Student: The target is a spore coat protein from unclassified Bacillota.

Target sequence: MAQITQPELQSLHELIWMEAAMHEKFRAYAEHAPEEHVRKLCDQLADRSRQHLTALSRLLDAERTGVH

Starting minibinder: FERELVRRLEGALESPDPAETGQRVAEEAIEEVAEETGLSEIEVLALVVRIMQKFILRLIAEGAPDEDVLAIDDVIHGLYKKYLGLS

Modelled complex:
């Protein structure tokens, strides 16, 4: 069973949306946080969120190709 | 459920290996909720990740050590690897 179900596909979309929202929050913190170590931490977290968005989007595209 | 998961994650941060303990906690929570609800583990994963993302934001706002924040983020990464096969 290599194919995911429709509800699982919807959950994958939700994960992408949630990671995108977190990415934007971390970018805002990286620009505006008062302490330098917090700004650097959030810059690191933003990069991690971007990497996960890329990976999740590739998985979604693979499932769309397999599902059609 | 969220309050209990967060309480267990707070305990994991006090452990000798917070990321390892936190991943075990999160995996147990996913299994428990999936069994109770009939949802698949991928469906429950989205719920658990959202809870952990909210916890990260709280830790940052409270001034928690950077390593605690990164440990919870490492748990999220490990869950993606386990349940979605991401690297």
């Amino acid at each position: 069973m290599a194919q995911i179900t429709q509800p699982e596909l919807q959950s994958l979309h939700e994960l992408i949306w949630m990671e995108a929202a977190m990415h934007e929050k971390f970018r805002a913190y990286a620009e505006h946080a008062p302490e330098e170590h917090v700004r650097k931490l959030c810059d690191q977290l933003a990069d991690r969120s971007r990497q996960h968005l890329t990976a999740l989007s590739r998985l979604l595209d693979a499932e769309r190709t397999g599902v059609h | 459920f969220e309050r209990e998961l967060v309480r267990r994650l707070e305990g994991a941060l006090e452990s000798p290996d917070p990321a390892e303990t936190g991943q075990r906690v999160a995996e147990e929570a996913i299994e428990e909720v999936a069994e109770e609800t009939g949802l698949s583990e991928i469906e429950v994963l989205a719920l658990v990740v959202r809870i952990m993302q909210k916890f990260i934001l709280r830790l940052i706002a409270e001034g928690a050590p950077d390593e605690d924040v990164l440990a919870i983020d490492d748990v999220i990464h490990g869950l993606y690897k386990k349940y979605l096969g991401l690297s």

Tutor: Every structure and outcome here comes from a prediction model, and no binding has been measured.

Student: What does A46->Y do in the binder's third helix?

Tutor: It scores level with the starting design, which remains our template, the best design so far. A46 touches the target's L15, and tyrosine also reaches E14 and M18, but the wider coverage brings no gain.

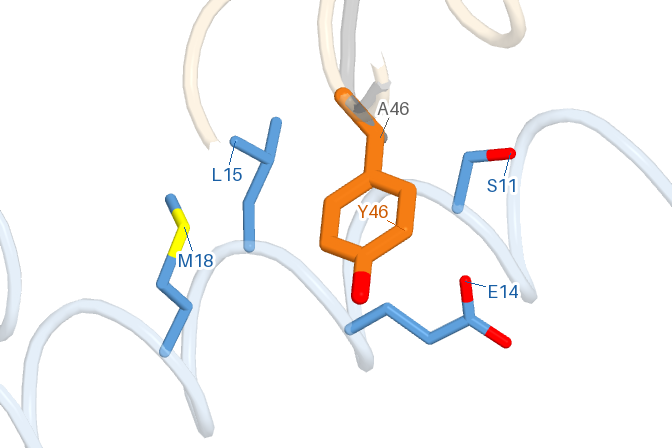
Binder substitution A46->Y near S11, E14, L15 and M18, with the old side chain gray, the new one orange and target residues blue. Only one of the repeated predictions is pictured each time, with dashes for its possible hydrogen bonds; some don't hold up in repeat predictions, and the text doesn't count them.

Student: And D66->Y, in the fourth helix?

Tutor: Predicted binding is about the same, so D66 stays. Tyrosine keeps the contact with the target's L41 but gives up aspartate's hydrogen bond to H37, suggesting that this bond is dispensable.

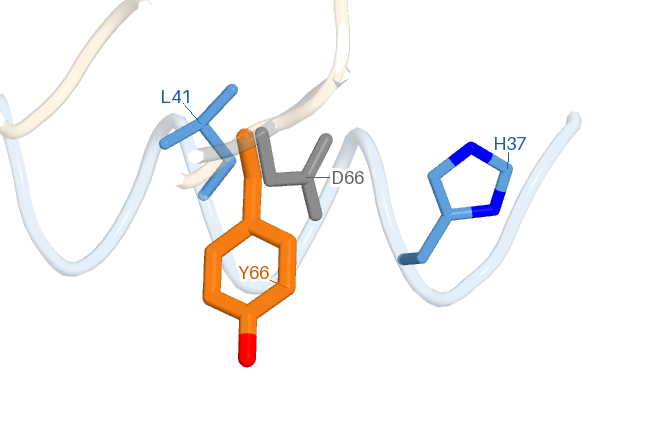
D66->Y beside the target's H37 and L41.

Student: What about E43->Y with D66->I?

Tutor: This variant is predicted to bind worse and is dropped. E43 lies against the target's P7 and E8, whereas tyrosine only grazes S11. Isoleucine touches H37 and L41 without the hydrogen bond, and binder I60 loses target Y29. Either substitution could be responsible.

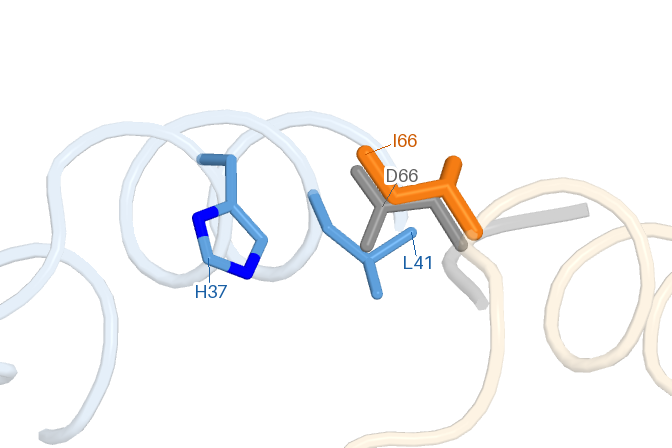
D66->I with the target's H37 and L41.

Student: How does Q53->D fare?

Tutor: It scores much like the template, which is unchanged. Glutamine touches the target's M18 and M22, while the shorter aspartate reaches only M22, at no evident cost.

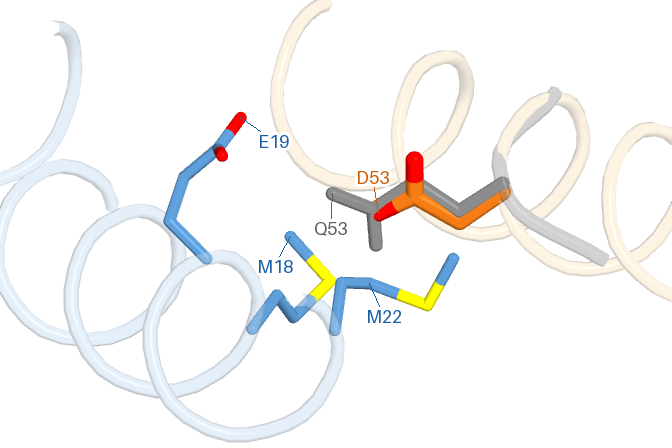
Q53->D near the target's M18, E19 and M22.

Student: Suppose we combine V49->Y and L70->Y?

Tutor: The variant is about as likely to bind, by the model, and is not kept. Both tyrosines preserve the old contacts, with target L15 and M18 at position 49 and L41 and Q44 at 70. They add hydrogen bonds to E19 and Q44 respectively, but binder Y80 loses target L15, so gains and losses may cancel.

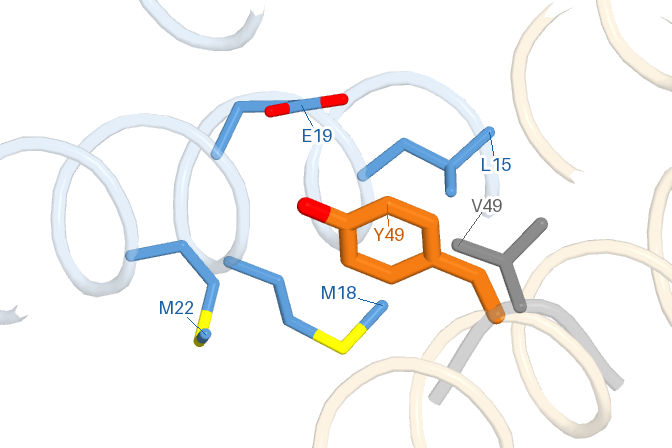
V49->Y among the target's L15, M18, E19 and M22.

Student: And L45->G with D66->L?

Tutor: The pair is predicted to destabilize the complex, so the template stands. Binder L45 brushes target L15, while glycine makes no lasting contact. Leucine at 66 keeps L41 but loses the bond to H37. Glycine may loosen the third helix, where V49 and I60 also lose contacts, though its effect isn't isolated.

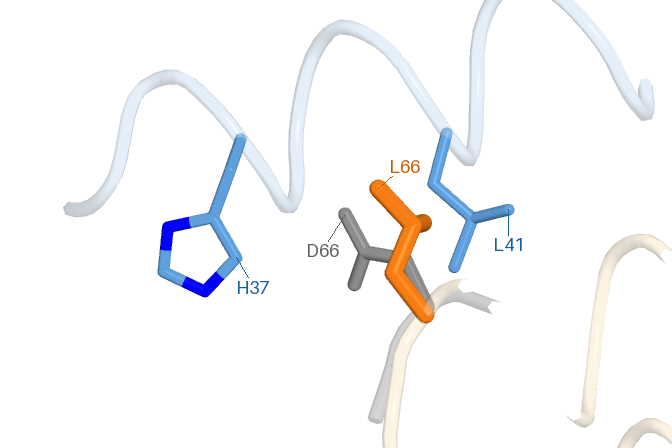
D66->L next to the target's H37 and L41.

Student: What happens with A46->P?

Tutor: It is predicted to stabilize the complex and becomes the template. Alanine touches only the target's L15; proline also meets S11 and E14, and binder L45 settles against L15. Proline often disrupts helices, but is better tolerated near their start, as here. Since tyrosine's extra reach gave nothing, the benefit may come from a compact, rigid fit.

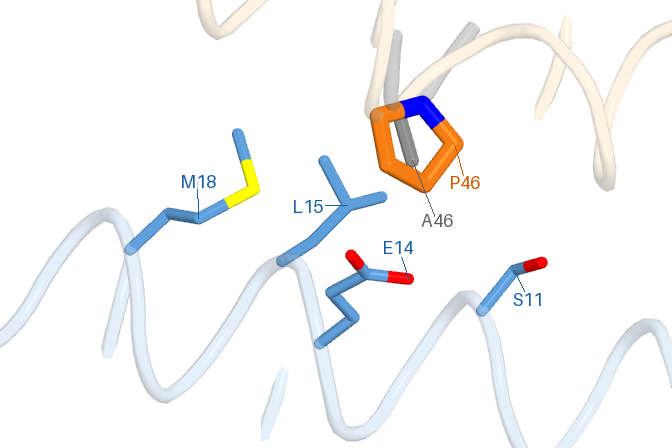
A46->P facing the target's S11, E14, L15 and M18.

Student: Next, L70->W?

Tutor: It scores on a par with the new template and is set aside. Tryptophan retains leucine's contacts with target L41 and Q44 and adds L45, yet the extra nonpolar surface appears to earn nothing.

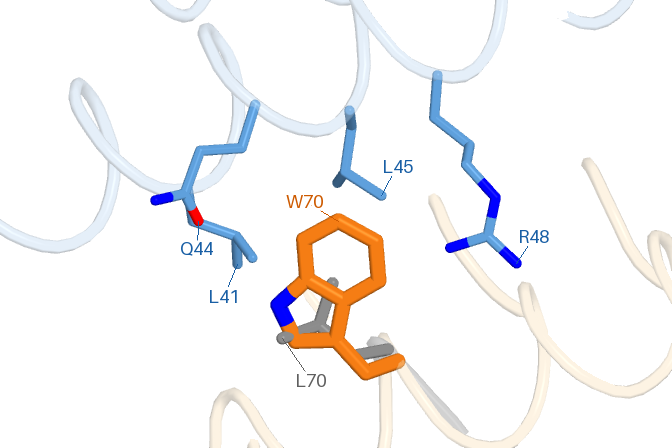
L70->W alongside the target's L41, Q44, L45 and R48.

Student: How about I42->N with P46->G?

Tutor: Predicted binding is far weaker, and neither is kept. I42 rests on the target's M1 and E8, but asparagine just skims S11. Glycine trades proline's fit against S11, E14 and L15 for faint contact with L15 and M18. Binder E43, L45 and Q53 lose contacts too, so the pair probably unsettles this helix.

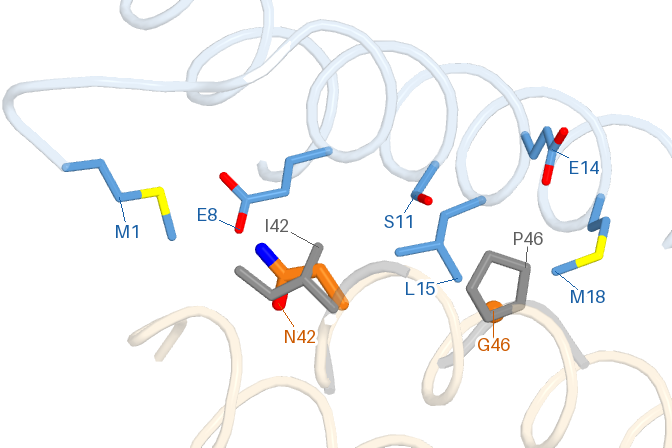
P46->G and I42->N with the target's M1, E8, S11, E14, L15 and M18.

Student: What does Y83->F do?

Tutor: It leaves predicted binding essentially unchanged, and Y83 stays. Either ring, in the fourth helix, only grazes the target's M1, so the hydroxyl seems to matter little.

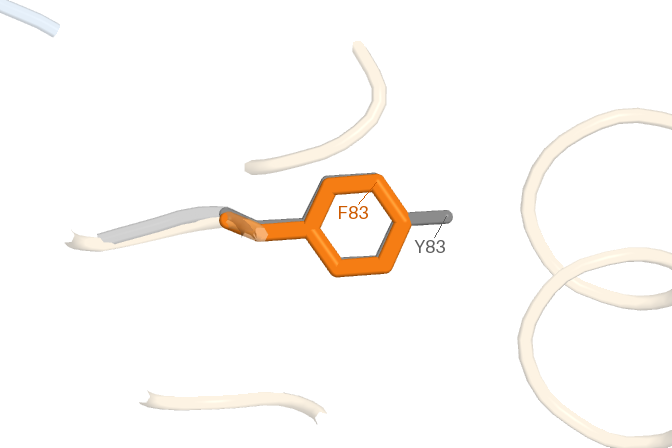
Y83->F, with no target residue close enough to be drawn.

Student: And E43->K together with D73->E?

Tutor: They score about even with the template and are not adopted. Lysine keeps target P7 but loses E8, despite their opposite charges. In the fourth helix, glutamate still touches target L45 and R48, but without aspartate's salt bridge to R48.

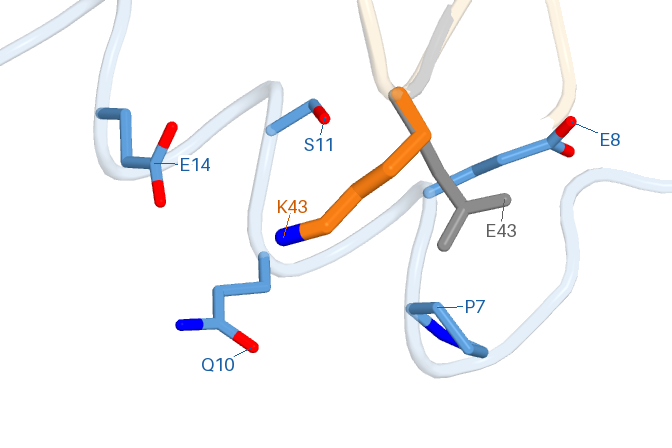
E43->K near the target's P7, E8, Q10, S11 and E14.

Student: What about L70->E with H77->D?

Tutor: This variant is predicted to bind better and takes over as the template. E70 keeps leucine's contact with target L41 but loses Q44. D77, like histidine, touches R48 and hydrogen-bonds to H52, though it no longer rests against that ring. The contacts alone don't explain the gain. Added negative charge near the positive R48 may help, but neither substitution can be credited separately.

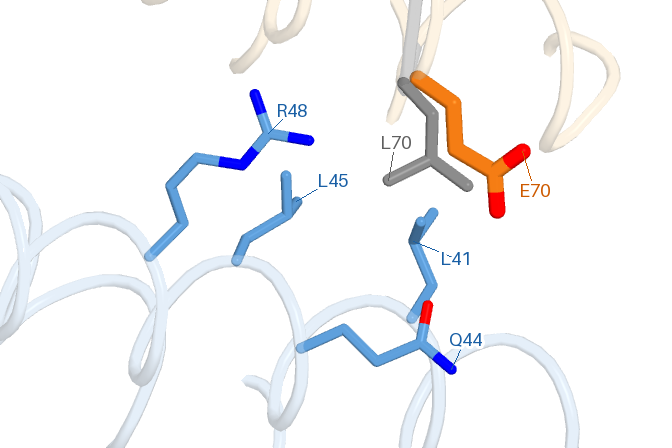
L70->E beside the target's L41, Q44, L45 and R48.

Student: Now I76->Y with Y80->V?

Tutor: It scores far below the template and is discarded. Y80 spans the target's L15, E19 and H52 and hydrogen-bonds to E19; valine reaches only H52. Where I76 only brushes E19 and H52, tyrosine engages both and bonds to E19. That apparently cannot replace Y80, although the new bulk at 76 could itself be harmful.

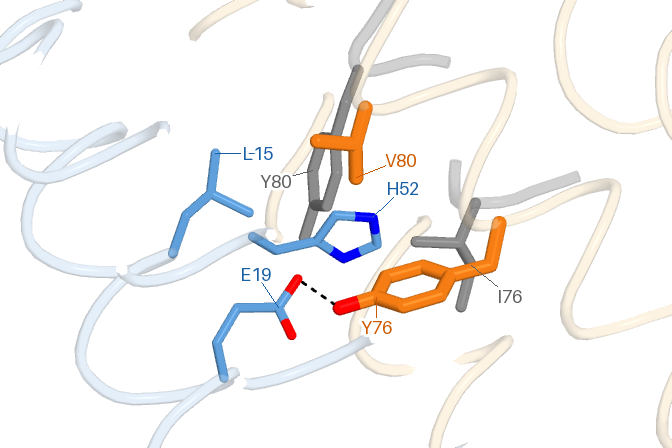
Y80->V and I76->Y around the target's L15, E19 and H52.

Student: How does Q53->H compare?

Tutor: Predicted binding is similar, so glutamine stays. Histidine keeps the target's M18 and M22 and adds a hydrogen bond to E19. Together with the aspartate result, this suggests a tolerant position.

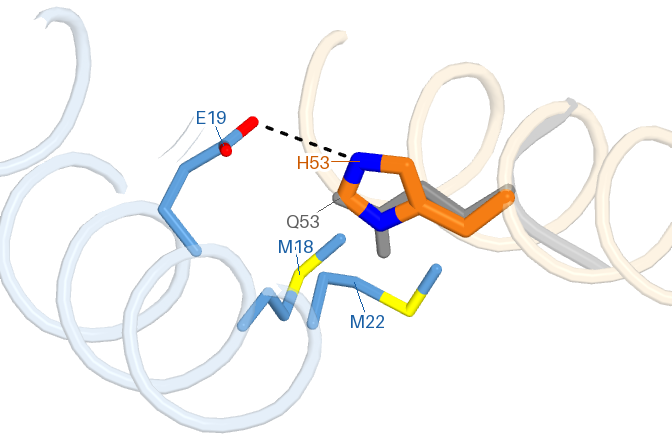
Q53->H by the target's M18, E19 and M22.

Student: And P46->A?

Tutor: The variant is less likely to bind, by the model, so proline is retained. In this template proline meets the target's S11, E14, L15 and M18. Alanine keeps only L15, and binder L45 loses its own contact there. Proline's advantage thus holds with E70 and D77 present.

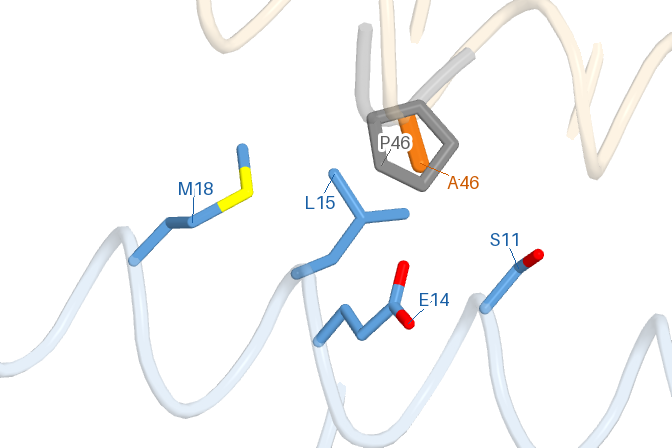
P46->A opposite the target's S11, E14, L15 and M18.

Student: What does D73->A do?

Tutor: Predicted binding is stronger, and the substitution is carried forward. Aspartate touches target L45 and forms a salt bridge and a backbone hydrogen bond with R48. Alanine simply touches R48, while binder E70 gains a hydrogen bond to Q44. With E70, D74 and D77 nearby, removing an acid may ease charge crowding or spare the cost of burying it.

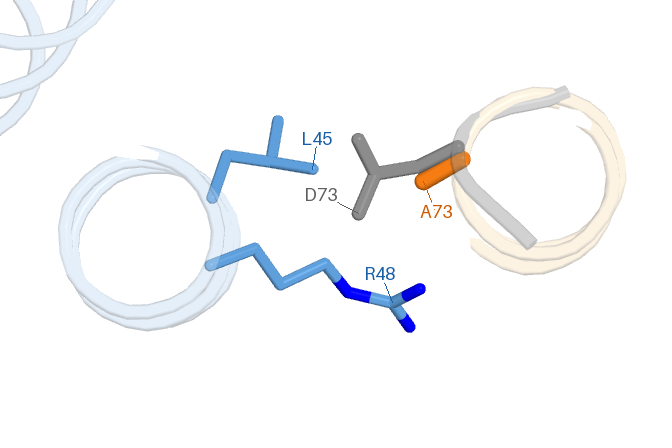
D73->A near the target's L45 and R48.

Student: Which design comes out best overall?

Tutor: The one carrying A46->P, L70->E, D73->A and H77->D. It scores far above the start, with a confidently predicted interface.

Final sequence: FERELVRRLEGALESPDPAETGQRVAEEAIEEVAEETGLSEIEVLPLVVRIMQKFILRLIAEGAPDEDVEAIADVIDGLYKKYLGLS

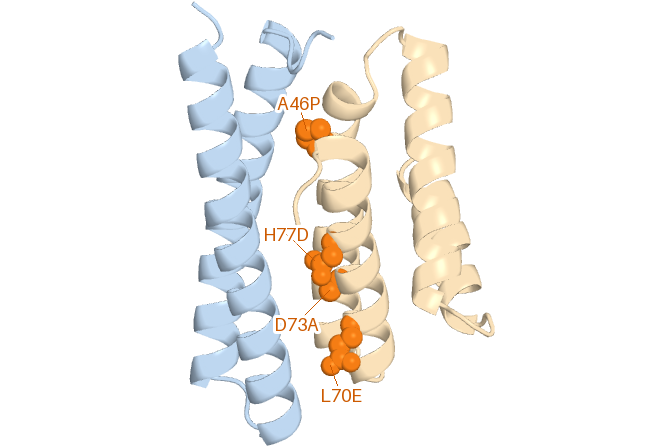
The final complex, with the target pale blue, the binder pale orange and side chains that differ from the start as orange spheres.

Student: So what does this target want from a binder?

Tutor: The predictions favor two helices covering its nonpolar surface, with polar partners alongside. On the binder's third helix, compact P46 fits against target S11, E14, L15 and M18, with nonpolar L45 and V49 also covering L15. Binder I56, L57 and I60 cover target M22, F26 and Y29.

On the fourth helix, they favor small alanine at 73, with acidic D74 and D77 forming salt bridges to target R48, and E70 bonding to Q44. Aromatic Y80 appears valuable for bridging target L15, E19 and H52, while binder L84 and L86 add nonpolar cover at L59.

Binder positions 53 and 83 look tolerant, and larger rings at 46, 66 or 70 offer no predicted gain. Glycine at 45 or 46, asparagine at 42, tyrosine at 43 or 76, isoleucine or leucine at 66 and valine at 80 seem best avoided, though that evidence comes only from paired substitutions.